Mutating a nanobody against an FxLYD domain-containing protein

The target was an FxLYD domain-containing protein from Streptomycetaceae: MTAGAADSGGRIPVDVTATNHGSDTADFTVAVDFQDASGNLLDATVASVDQVGAGQSKTVTVHSNRSLSGTVSVQVASALRH

The starting nanobody, numbered sequentially along its chain, was: QVQLVETGGGLVQAGGSLRLSCAASGRTSSLQVMAWFRQAPGTEREFVALIFWFGFARYADSVKGRFVISRDNDKNMAYLQMNSLKSEDTAIYYCGAGHLSGYSSPLDEDYYDYWGQGTQVTVSS

This is the structural model for those sequences.
Amino acid sequence: MTAGAADSGGRIPVDVTATNHGSDTADFTVAVDFQDASGNLLDATVASVDQVGAGQSKTVTVHSNRSLSGTVSVQVASALRH
Amino acid sequence: QVQLVETGGGLVQAGGSLRLSCAASGRTSSLQVMAWFRQAPGTEREFVALIFWFGFARYADSVKGRFVISRDNDKNMAYLQMNSLKSEDTAIYYCGAGHLSGYSSPLDEDYYDYWGQGTQVTVSS
């Protein structure tokens, strides 16, 4: 998962990659946190990575839902394979 | 089209616990985010906790480690277990519900389409 620089609206883009280690095509739901340097929650969002074939990886881009400034840490907070 | 009703508020001594419940009714099949906010007199509603439909929960820093949000999708319920209560937790607690959106943050009250009428929690010292 890779965070980019803030866009022109101040939102932080995040590339979310899901890798399907299973034998069937699957959809992934990935929760993404945005935190300040002290670990305080600044924003949270959900990325849907759909139709990932067996053994394949797929990447989608989502953005923070807020304009964020200063040092922002981005983390995968939870991932659900379904 | 969705109605939310909070229960479980009341008076409790500092250090005590309460469990709030939020019952959703109506067209509930697409409620992707449920949350608790609170409002003390003279303030704006403050984010407390949120939970996505797949069980992922997040908390305001002021309640992290003391409060636990959960939900039961089969019963269309959300819960807020409040432990180690402090006088600053005194507020009206509101249950909110909505759908995933890219237009605003789930930490903001504007995100949620539906609200309950609130339940009073009073923590005495």
């Amino acid at each position: 998962m890779t965070a980019g620089a803030a866009d022109s609206g101040g939102r932080i883009p995040v590339d979310v990659t899901a890798t399907n280690h299973g034998s069937d095509t699957a959809d992934f739901t990935v929760a993404v946190d945005f935190q300040d340097a002290s670990g305080n929650l600044l924003d949270a969002t959900v990325a849907s990575v759909d139709q990932v074939g067996a053994g394949q990886s797929k990447t989608v881009t989502v953005h923070s839902n807020r304009s964020l400034s200063g040092t922002v840490s981005v983390q995968v907070a939870s991932a659900l394979r379904h | 089209q969705v109605q939310l009703v909070e229960t479980g508020g009341g008076l409790v001594q500092a250090g005590g616990s309460l469990r709030l419940s939020c019952a959703a009714s109506g067209r509930t099949s697409s409620l992707q985010v449920m949350a608790w906010f609170r409002q003390a007199p003279g303030t704006e509603r403050e984010f407390v906790a949120l939970i996505f439909w797949f069980g992922f929960a997040r908390y305001a820093d002021s309640v992290k480690g003391r409060f636990v949000i959960s939900r039961d999708n089969d019963k269309n319920m959300a819960y807020l277990q409040m432990n180690s209560l402090k006088s600053e937790d005194t507020a009206i607690y509101y249950c909110g519900a909505g759908h995933l959106s890219g237009y605003s943050s789930p930490l903001d009250e504007d995100y949620y389409d539906y609200w309950g009428q609130g339940t009073q929690v009073t923590v005495s010292s």

Every structure and binding outcome described here was predicted by a model, and none was measured.

1. The first mutant carried Ser104→Leu in the nanobody's CDR3, where serine had only grazed target Asn65. The model rated it about as likely to bind as the starting design, which remained the current lead. Leu104 hydrogen-bonded to Asn65 through the backbone, and nanobody Pro106 settled against target Ala44. The leucine side chain itself seemed to add little.

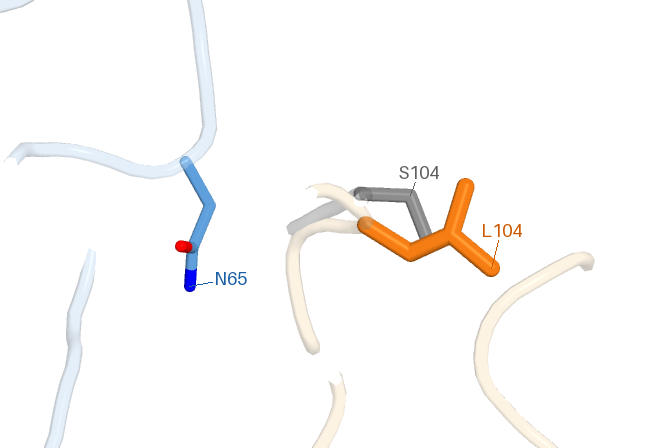
Ser104→Leu is shown beside target Asn65, with the old side chain gray, the new one orange and the target blue. Here and below, any dashes link polar atoms that lie close in one sampled model; the discussion ignores those that don't recur across predictions.

2. Phe52→Val and Arg58→Gln came together in CDR2. Phe52 had rested on target Val46, while Arg58 had touched target Leu41 and formed a salt bridge with Asp33. Binding became less likely, by the model, and both mutations were dropped. The mutant could not be placed reliably on the target, so lost bulk and lost charge were only possible explanations.

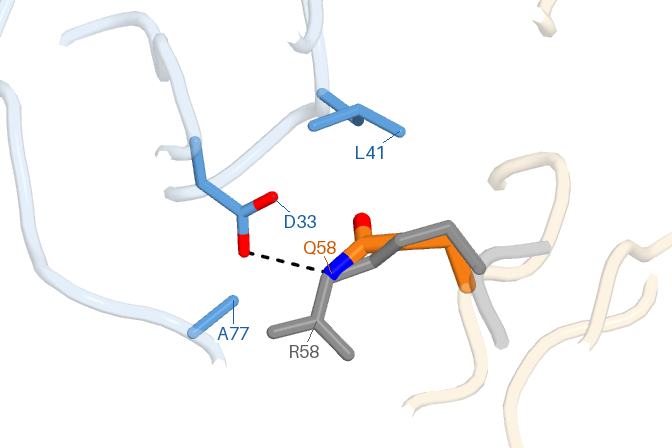
Arg58→Gln is shown with target Asp33, Leu41 and Ala77.

3. In CDR3, Ser105→Asn and Asp108→Gly replaced two neighbors of target Arg66. Ser105 had touched it while hydrogen-bonding to target Asp43, and Asp108 had paired with its charge. This mutant was predicted less likely to bind and was set aside. No dependable arrangement emerged. Glycine could not have kept the salt bridge, but either mutation might have been responsible.

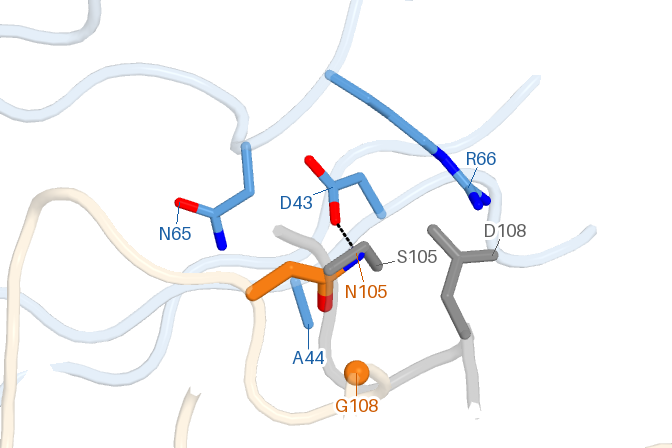
Ser105→Asn and Asp108→Gly appear with target Asp43, Ala44, Asn65 and Arg66.

4. Phe56→Glu and Arg58→His altered CDR2, where Phe56 had covered target Ala31, Ala77 and Ser78, and Arg58 had met Asp33 and Leu41. The computed likelihood of binding hardly moved, and the current lead stayed. The mutant's placement was uncertain, so contacts could not explain why such different chemistry was tolerated.

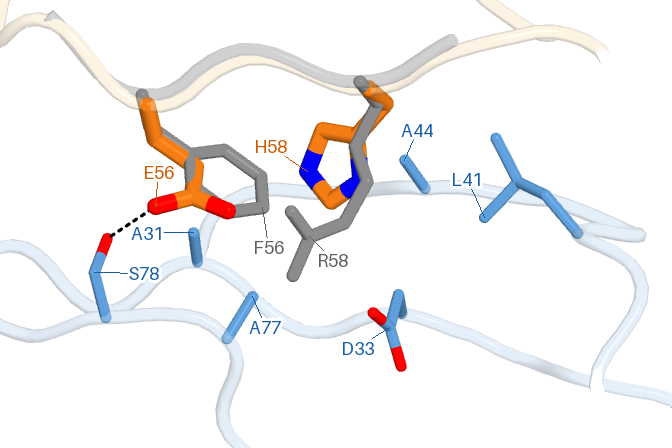
Phe56→Glu and Arg58→His are drawn among target Ala31, Asp33, Leu41, Ala44, Ala77 and Ser78.

5. Gly102→Glu was combined with Ser104→Leu in CDR3. Gly102 had made a backbone hydrogen bond to target Arg11, and Ser104 had brushed Asn65. By the model, the pair was about as likely to bind as the current lead, and it was not kept. The Arg11 bond persisted, nanobody Ser101 and Leu104 made backbone hydrogen bonds to Asn65, and nanobody Pro106 met target Ala44. Extra contacts were evidently no guarantee of improvement.

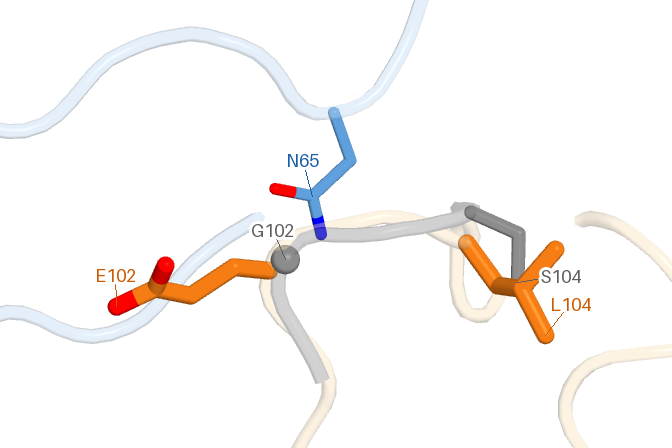
Gly102→Glu and Ser104→Leu are shown with target Asn65.

6. Phe56→Ile put a branched aliphatic side chain in place of the CDR2 ring lying on target Ala31, Ala77 and Ser78. Predicted binding was essentially unchanged, and phenylalanine stayed. Ile56 retained only Ser78, but nanobody Arg58 reached Ala77 and nanobody Pro106 reached Ala44, perhaps offsetting the loss.

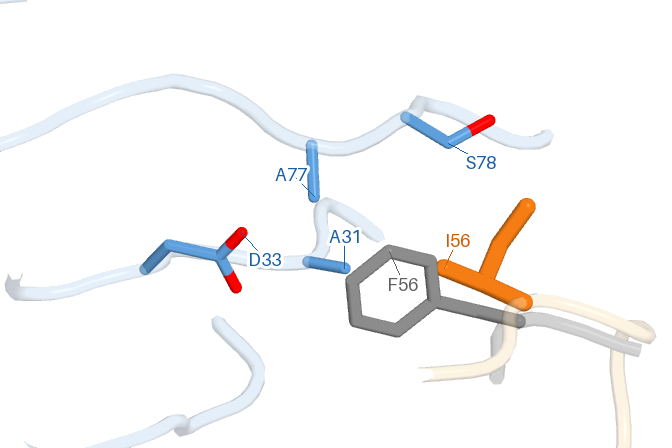
Phe56→Ile appears with target Ala31, Asp33, Ala77 and Ser78.

7. Ser104→Leu was paired with Pro106→Leu in CDR3. Both old residues had skimmed target Asn65, and the proline had also grazed Asp43 and Ala44. The model found this mutant more likely to bind, and it became the current lead. Leu106 lay against target Ala44 and Thr45 and formed a backbone-to-backbone hydrogen bond with Ala44. Leu104 again bonded to Asn65, framework Asp61 bonded to the backbone of target Leu41, and CDR2 contacts rearranged. Since Ser104→Leu alone had been neutral, the gain probably depended on Leu106. Unlike proline, leucine has a backbone NH to offer a target strand.

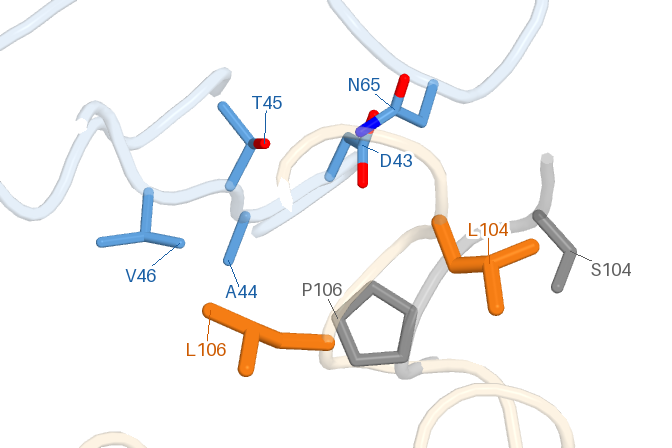
Pro106→Leu and Ser104→Leu are drawn with target Asp43, Ala44, Thr45, Val46 and Asn65.

8. Leu100→Arg and Leu107→Gly exchanged two CDR3 leucines. The first had touched target Val46, and the second had sat among target Leu41, Asp43, Ala44 and Arg66. The modelled chance of binding fell, and neither mutation was retained. No trustworthy complex was obtained. A charge beside valine or a gap left at position 107 could each have been costly.

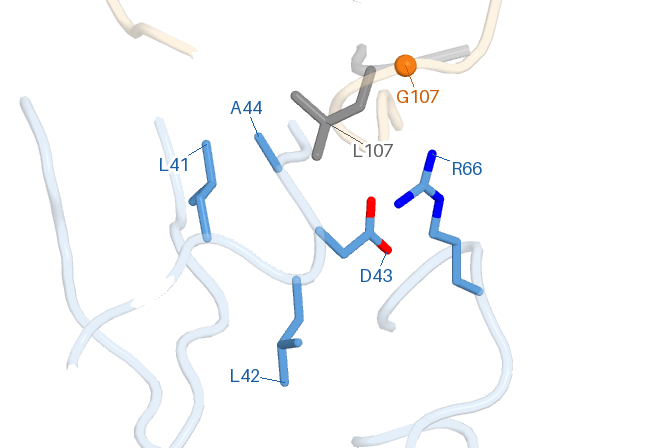
Leu107→Gly is overlaid on the earlier design's pose, with target Leu41, Leu42, Asp43, Ala44 and Arg66.

9. This mutant combined Phe56→Leu in CDR2 with Leu104→Ile, Leu107→Tyr and Asp108→Glu in CDR3. On the target, Phe56 had covered Ala31, Ala77 and Ser78; Leu104 had bonded to Asn65; Leu107 had touched Leu41, Asp43, Ala44 and Arg66; and Asp108 had paired with Arg66. It was less likely to bind, according to the model, and was discarded. With its position unresolved, no single mutation could be blamed.

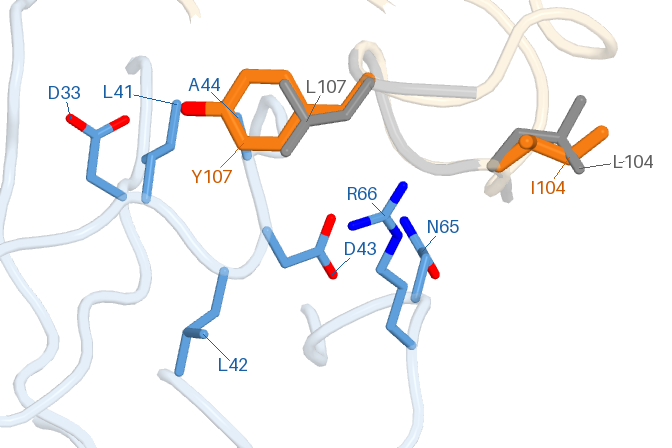
Leu107→Tyr and Leu104→Ile are overlaid on the earlier design's pose, near target residues including Leu41, Asp43, Asn65 and Arg66.

10. Leu100→Asn put a polar amide where CDR3 had leaned on target Val46. The model judged the mutant far more likely to bind, making it the current lead. Asn100 scarcely reached Val46, yet nanobody Phe47, Phe52 and Trp53 gained target Leu41, Val46 and Ala79, respectively. Meanwhile nanobody Trp53, Phe54 and Phe56 lost target Thr29, Leu80 and Ser78. Replacing leucine may have let the neighboring loop settle differently, although these exchanges did not clearly explain so large a gain.

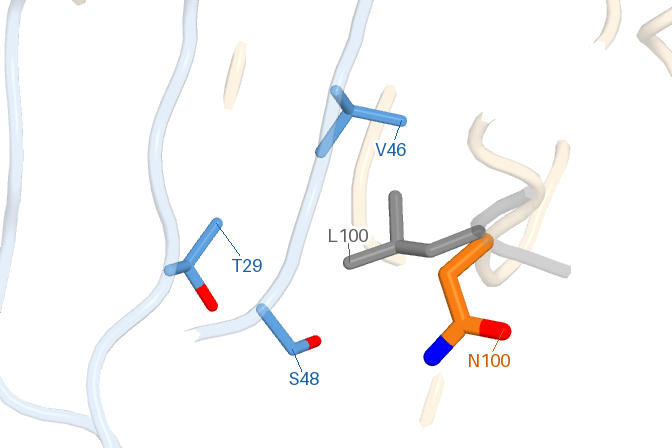
Leu100→Asn is shown with target Thr29, Val46 and Ser48.

11. Tyr103→Phe and Leu104→Tyr changed the CDR3 stretch beside target Asn65, which Tyr103 had grazed and Leu104 had held by a backbone hydrogen bond. The prediction came out level, leaving the current lead in place. Both contacts survived, suggesting that side-chain identity mattered little in these swaps.

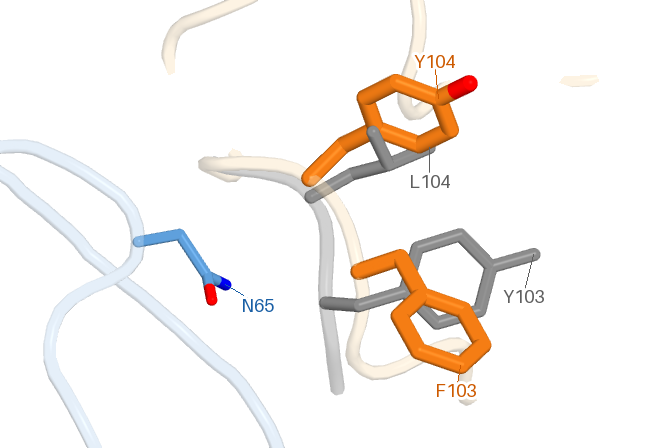
Leu104→Tyr and Tyr103→Phe appear beside target Asn65.

12. Phe56→Tyr and Arg58→Val were made in CDR2. Phe56 had touched target Ala31, Asp33 and Ala77, while Arg58 had met Leu41, salt-bridged Asp33 and hydrogen-bonded to Gln75. Binding was more likely, by the model, and this mutant became the current lead. Tyr56 kept both alanines and hydrogen-bonded to Asp33, and Val58 rested on Asp33 and Leu41. Nanobody Trp53 and Leu107 regained target Thr29 and Ala44. The tyrosine hydroxyl plausibly replaced arginine as the aspartate's partner, though neither mutation was tested alone.

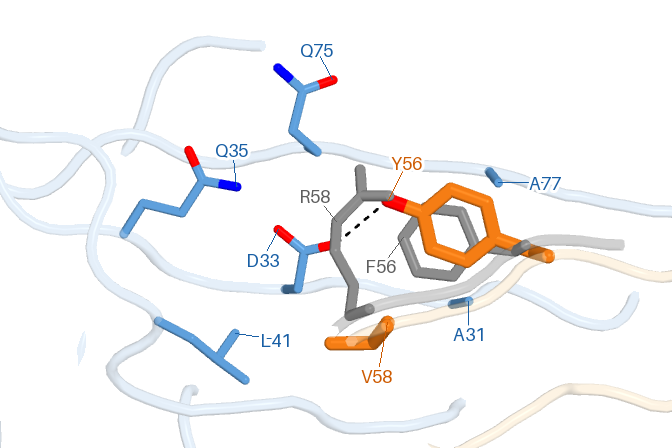
Phe56→Tyr and Arg58→Val are drawn with target Ala31, Asp33, Gln35, Leu41, Gln75 and Ala77.

13. Gln32→Asn in CDR1 accompanied Gly102→Arg, Tyr103→Thr and Ser105→Asn in CDR3. Gln32 had lightly touched target Thr29 and Val46, and Gly102 and Tyr103 had brushed Asn65. Ser105 had bonded to target Asp43 and rested on Arg66. The mutant was predicted far less likely to bind and was dropped. Its contacts could not be established. Both mutants carrying Asn105 had lost ground, which hinted at a preference for the small serine without isolating it.

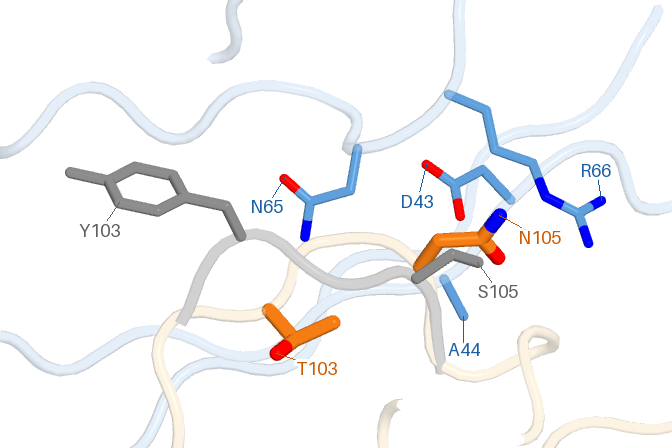
Ser105→Asn and Tyr103→Thr are overlaid on the earlier design's pose, with target Asp43, Ala44, Asn65 and Arg66.

14. Asn100→Tyr enlarged a CDR3 residue that had hardly reached target Val46. The model saw no real change in the likelihood of binding, so asparagine stayed. Tyr100 lay on target Val46 and Ala47, while nanobody Val58 and Leu106 lost Asp33 and Val46, respectively. The position apparently had room for bulk, so small size alone could not account for asparagine's earlier advantage.

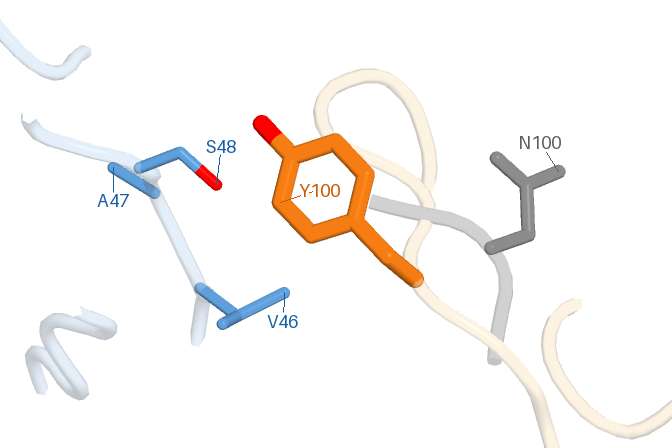
Asn100→Tyr is shown with target Val46, Ala47 and Ser48.

15. Phe54→Leu in CDR2 came with Asn100→Leu in CDR3. Phe54 had spanned target Thr29, Ala77, Ser78 and Ala79, and Asn100 had grazed Val46. Binding became far less likely in the model, and the current lead stood. Leu54 touched only target Leu80, Leu100 met Thr29 and Val46, and nanobody Trp53 lost Thr29, Ala79 and Arg81. Restoring Leu100 reversed an earlier large gain and probably contributed, leaving the cost of removing the ring uncertain.

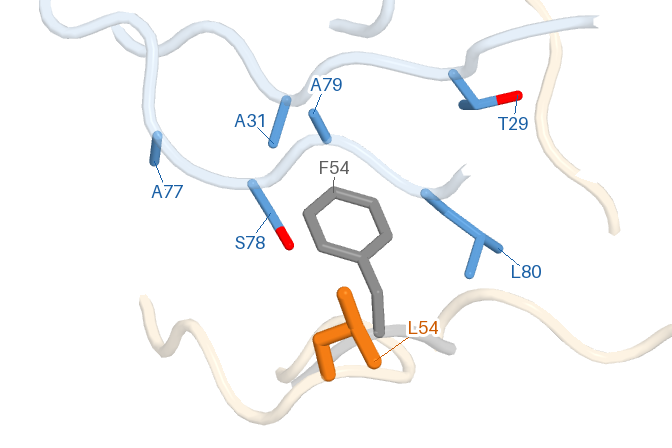
Phe54→Leu appears with target Thr29, Ala31, Ala77, Ser78, Ala79 and Leu80.

16. Leu106→Ile substituted an isomer in CDR3, where leucine had lain along target Ala44, Thr45 and Val46 and bonded to the Ala44 backbone. By the model, this mutant was far less likely to bind, and leucine was retained. Ile106 touched only Ala44, the backbone bond disappeared, and the nanobody shifted. Its Phe47 and Phe52 left target Leu41 and Ala31, and its Trp53 traded Ala79 for Leu80 and His82. Isoleucine branches closer to the backbone, which may have obstructed close pairing with the target strand.

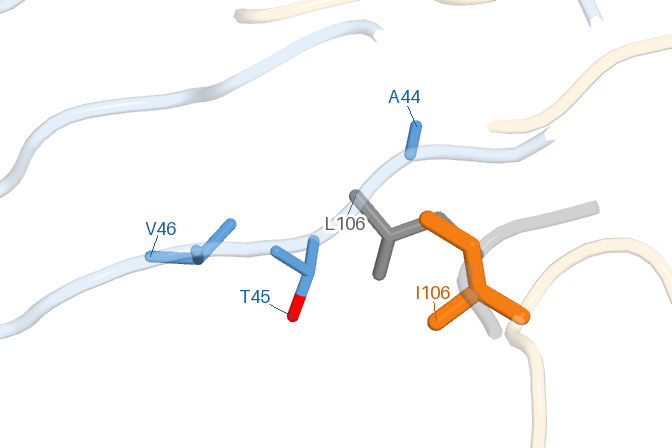
Leu106→Ile is drawn beside target Ala44, Thr45 and Val46.

17. Leu31→Ile in CDR1 and Phe52→Ile in CDR2 joined Ser101→Asp and Tyr103→Glu in CDR3. Nanobody Leu31 had made no lasting contact, Phe52 had touched target Ala31 and Val46, and Ser101 and Tyr103 had skimmed Val46 and Asn65, respectively. The model rated the combination more likely to bind, and it became the current lead. Asp101 lay against target Ala47 and hydrogen-bonded to both the backbone and side chain of Ser48. Ile52 kept Ala31, while Ile31 and Glu103 remained peripheral. Nanobody Trp53 gained target Leu80, and Leu107 lost Ala44. The aspartate's bonds offered a plausible explanation, but its effect was not separated from the others.

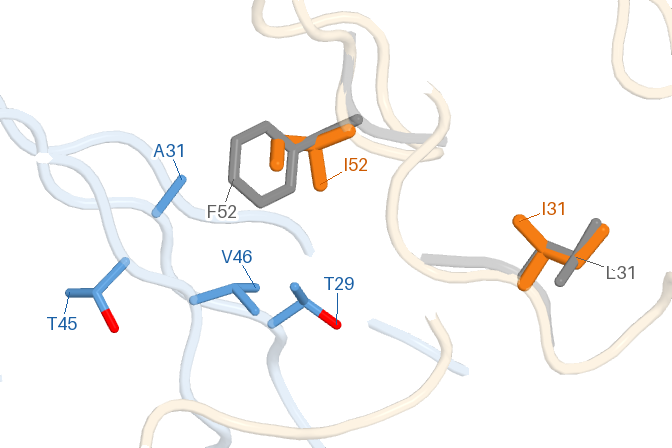
Nanobody Phe52→Ile and Leu31→Ile are shown with target Thr29, Ala31, Thr45 and Val46.

18. Gly102→Gln and Leu107→Asp altered CDR3. Gly102 had made backbone hydrogen bonds with target Val46 and Asn65, and Leu107 had nestled against Leu41, Asp43 and Arg66. The predicted likelihood of binding dropped sharply, and both mutations were rejected. No reliable placement was found. Aspartate might have been repelled by target Asp43 while giving up hydrophobic contact, and glutamine might have strained the loop, although glutamate had been tolerated at position 102 in an earlier background.

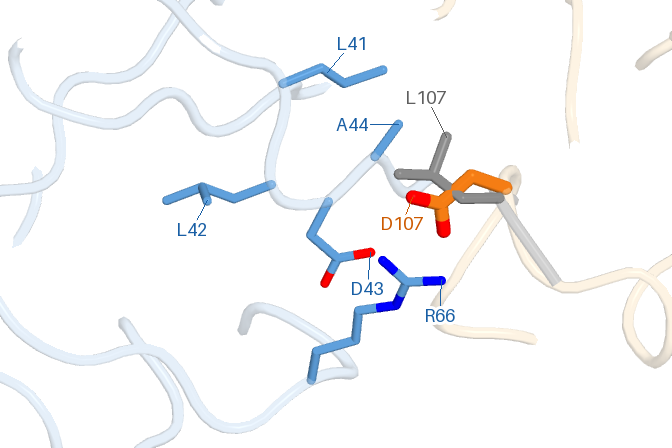
Leu107→Asp is overlaid on the earlier design's pose, with target Leu41, Leu42, Asp43, Ala44 and Arg66.

The best design overall was mutant 17, which the model found far more likely to bind than the starting nanobody. It carried Leu31→Ile, Phe52→Ile, Phe56→Tyr, Arg58→Val, Leu100→Asn, Ser101→Asp, Tyr103→Glu, Ser104→Leu and Pro106→Leu, and its interface was predicted with confidence.

Its sequence was: QVQLVETGGGLVQAGGSLRLSCAASGRTSSIQVMAWFRQAPGTEREFVALIIWFGYAVYADSVKGRFVISRDNDKNMAYLQMNSLKSEDTAIYYCGAGHNDGELSLLDEDYYDYWGQGTQVTVSS

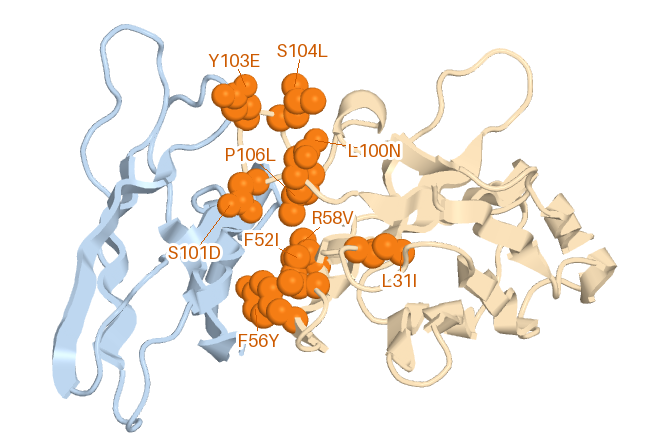
The whole final complex is shown with the target pale blue, the nanobody pale orange and the side chains that differ from the start as orange spheres.

The predictions favored a CDR2 that covered the small side chains of the target's strands with aromatic and aliphatic residues. Nanobody Trp53 and Phe54 spread over target Thr29 and the stretch from Ala77 to Arg81, while Ile52 met target Ala31. Nanobody Tyr56 supplied a ring for the alanines and a hydroxyl for target Asp33, so Val58 could serve without a salt bridge. Framework Phe47 and Asp61 engaged target Leu41.

In CDR3, the predictions favored backbone pairing, from Gly102 to target Val46 and from Leu106 to target Ala44. Around this sat acidic Asp101 at target Ser48, small polar Ser105 at target Asp43, hydrophobic Leu107 at target Leu41, and acidic Asp108 at target Arg66. Position 100 did better with asparagine or tyrosine, both of which carry a polar group, while positions 103 and 104 tolerated some variety.

The clearest things to avoid, by the model, were isoleucine or proline at nanobody position 106 and leucine at 100. Replacing Phe54, Ser105, Leu107 or Asp108 also looked unfavorable, though that evidence came only from combined mutations.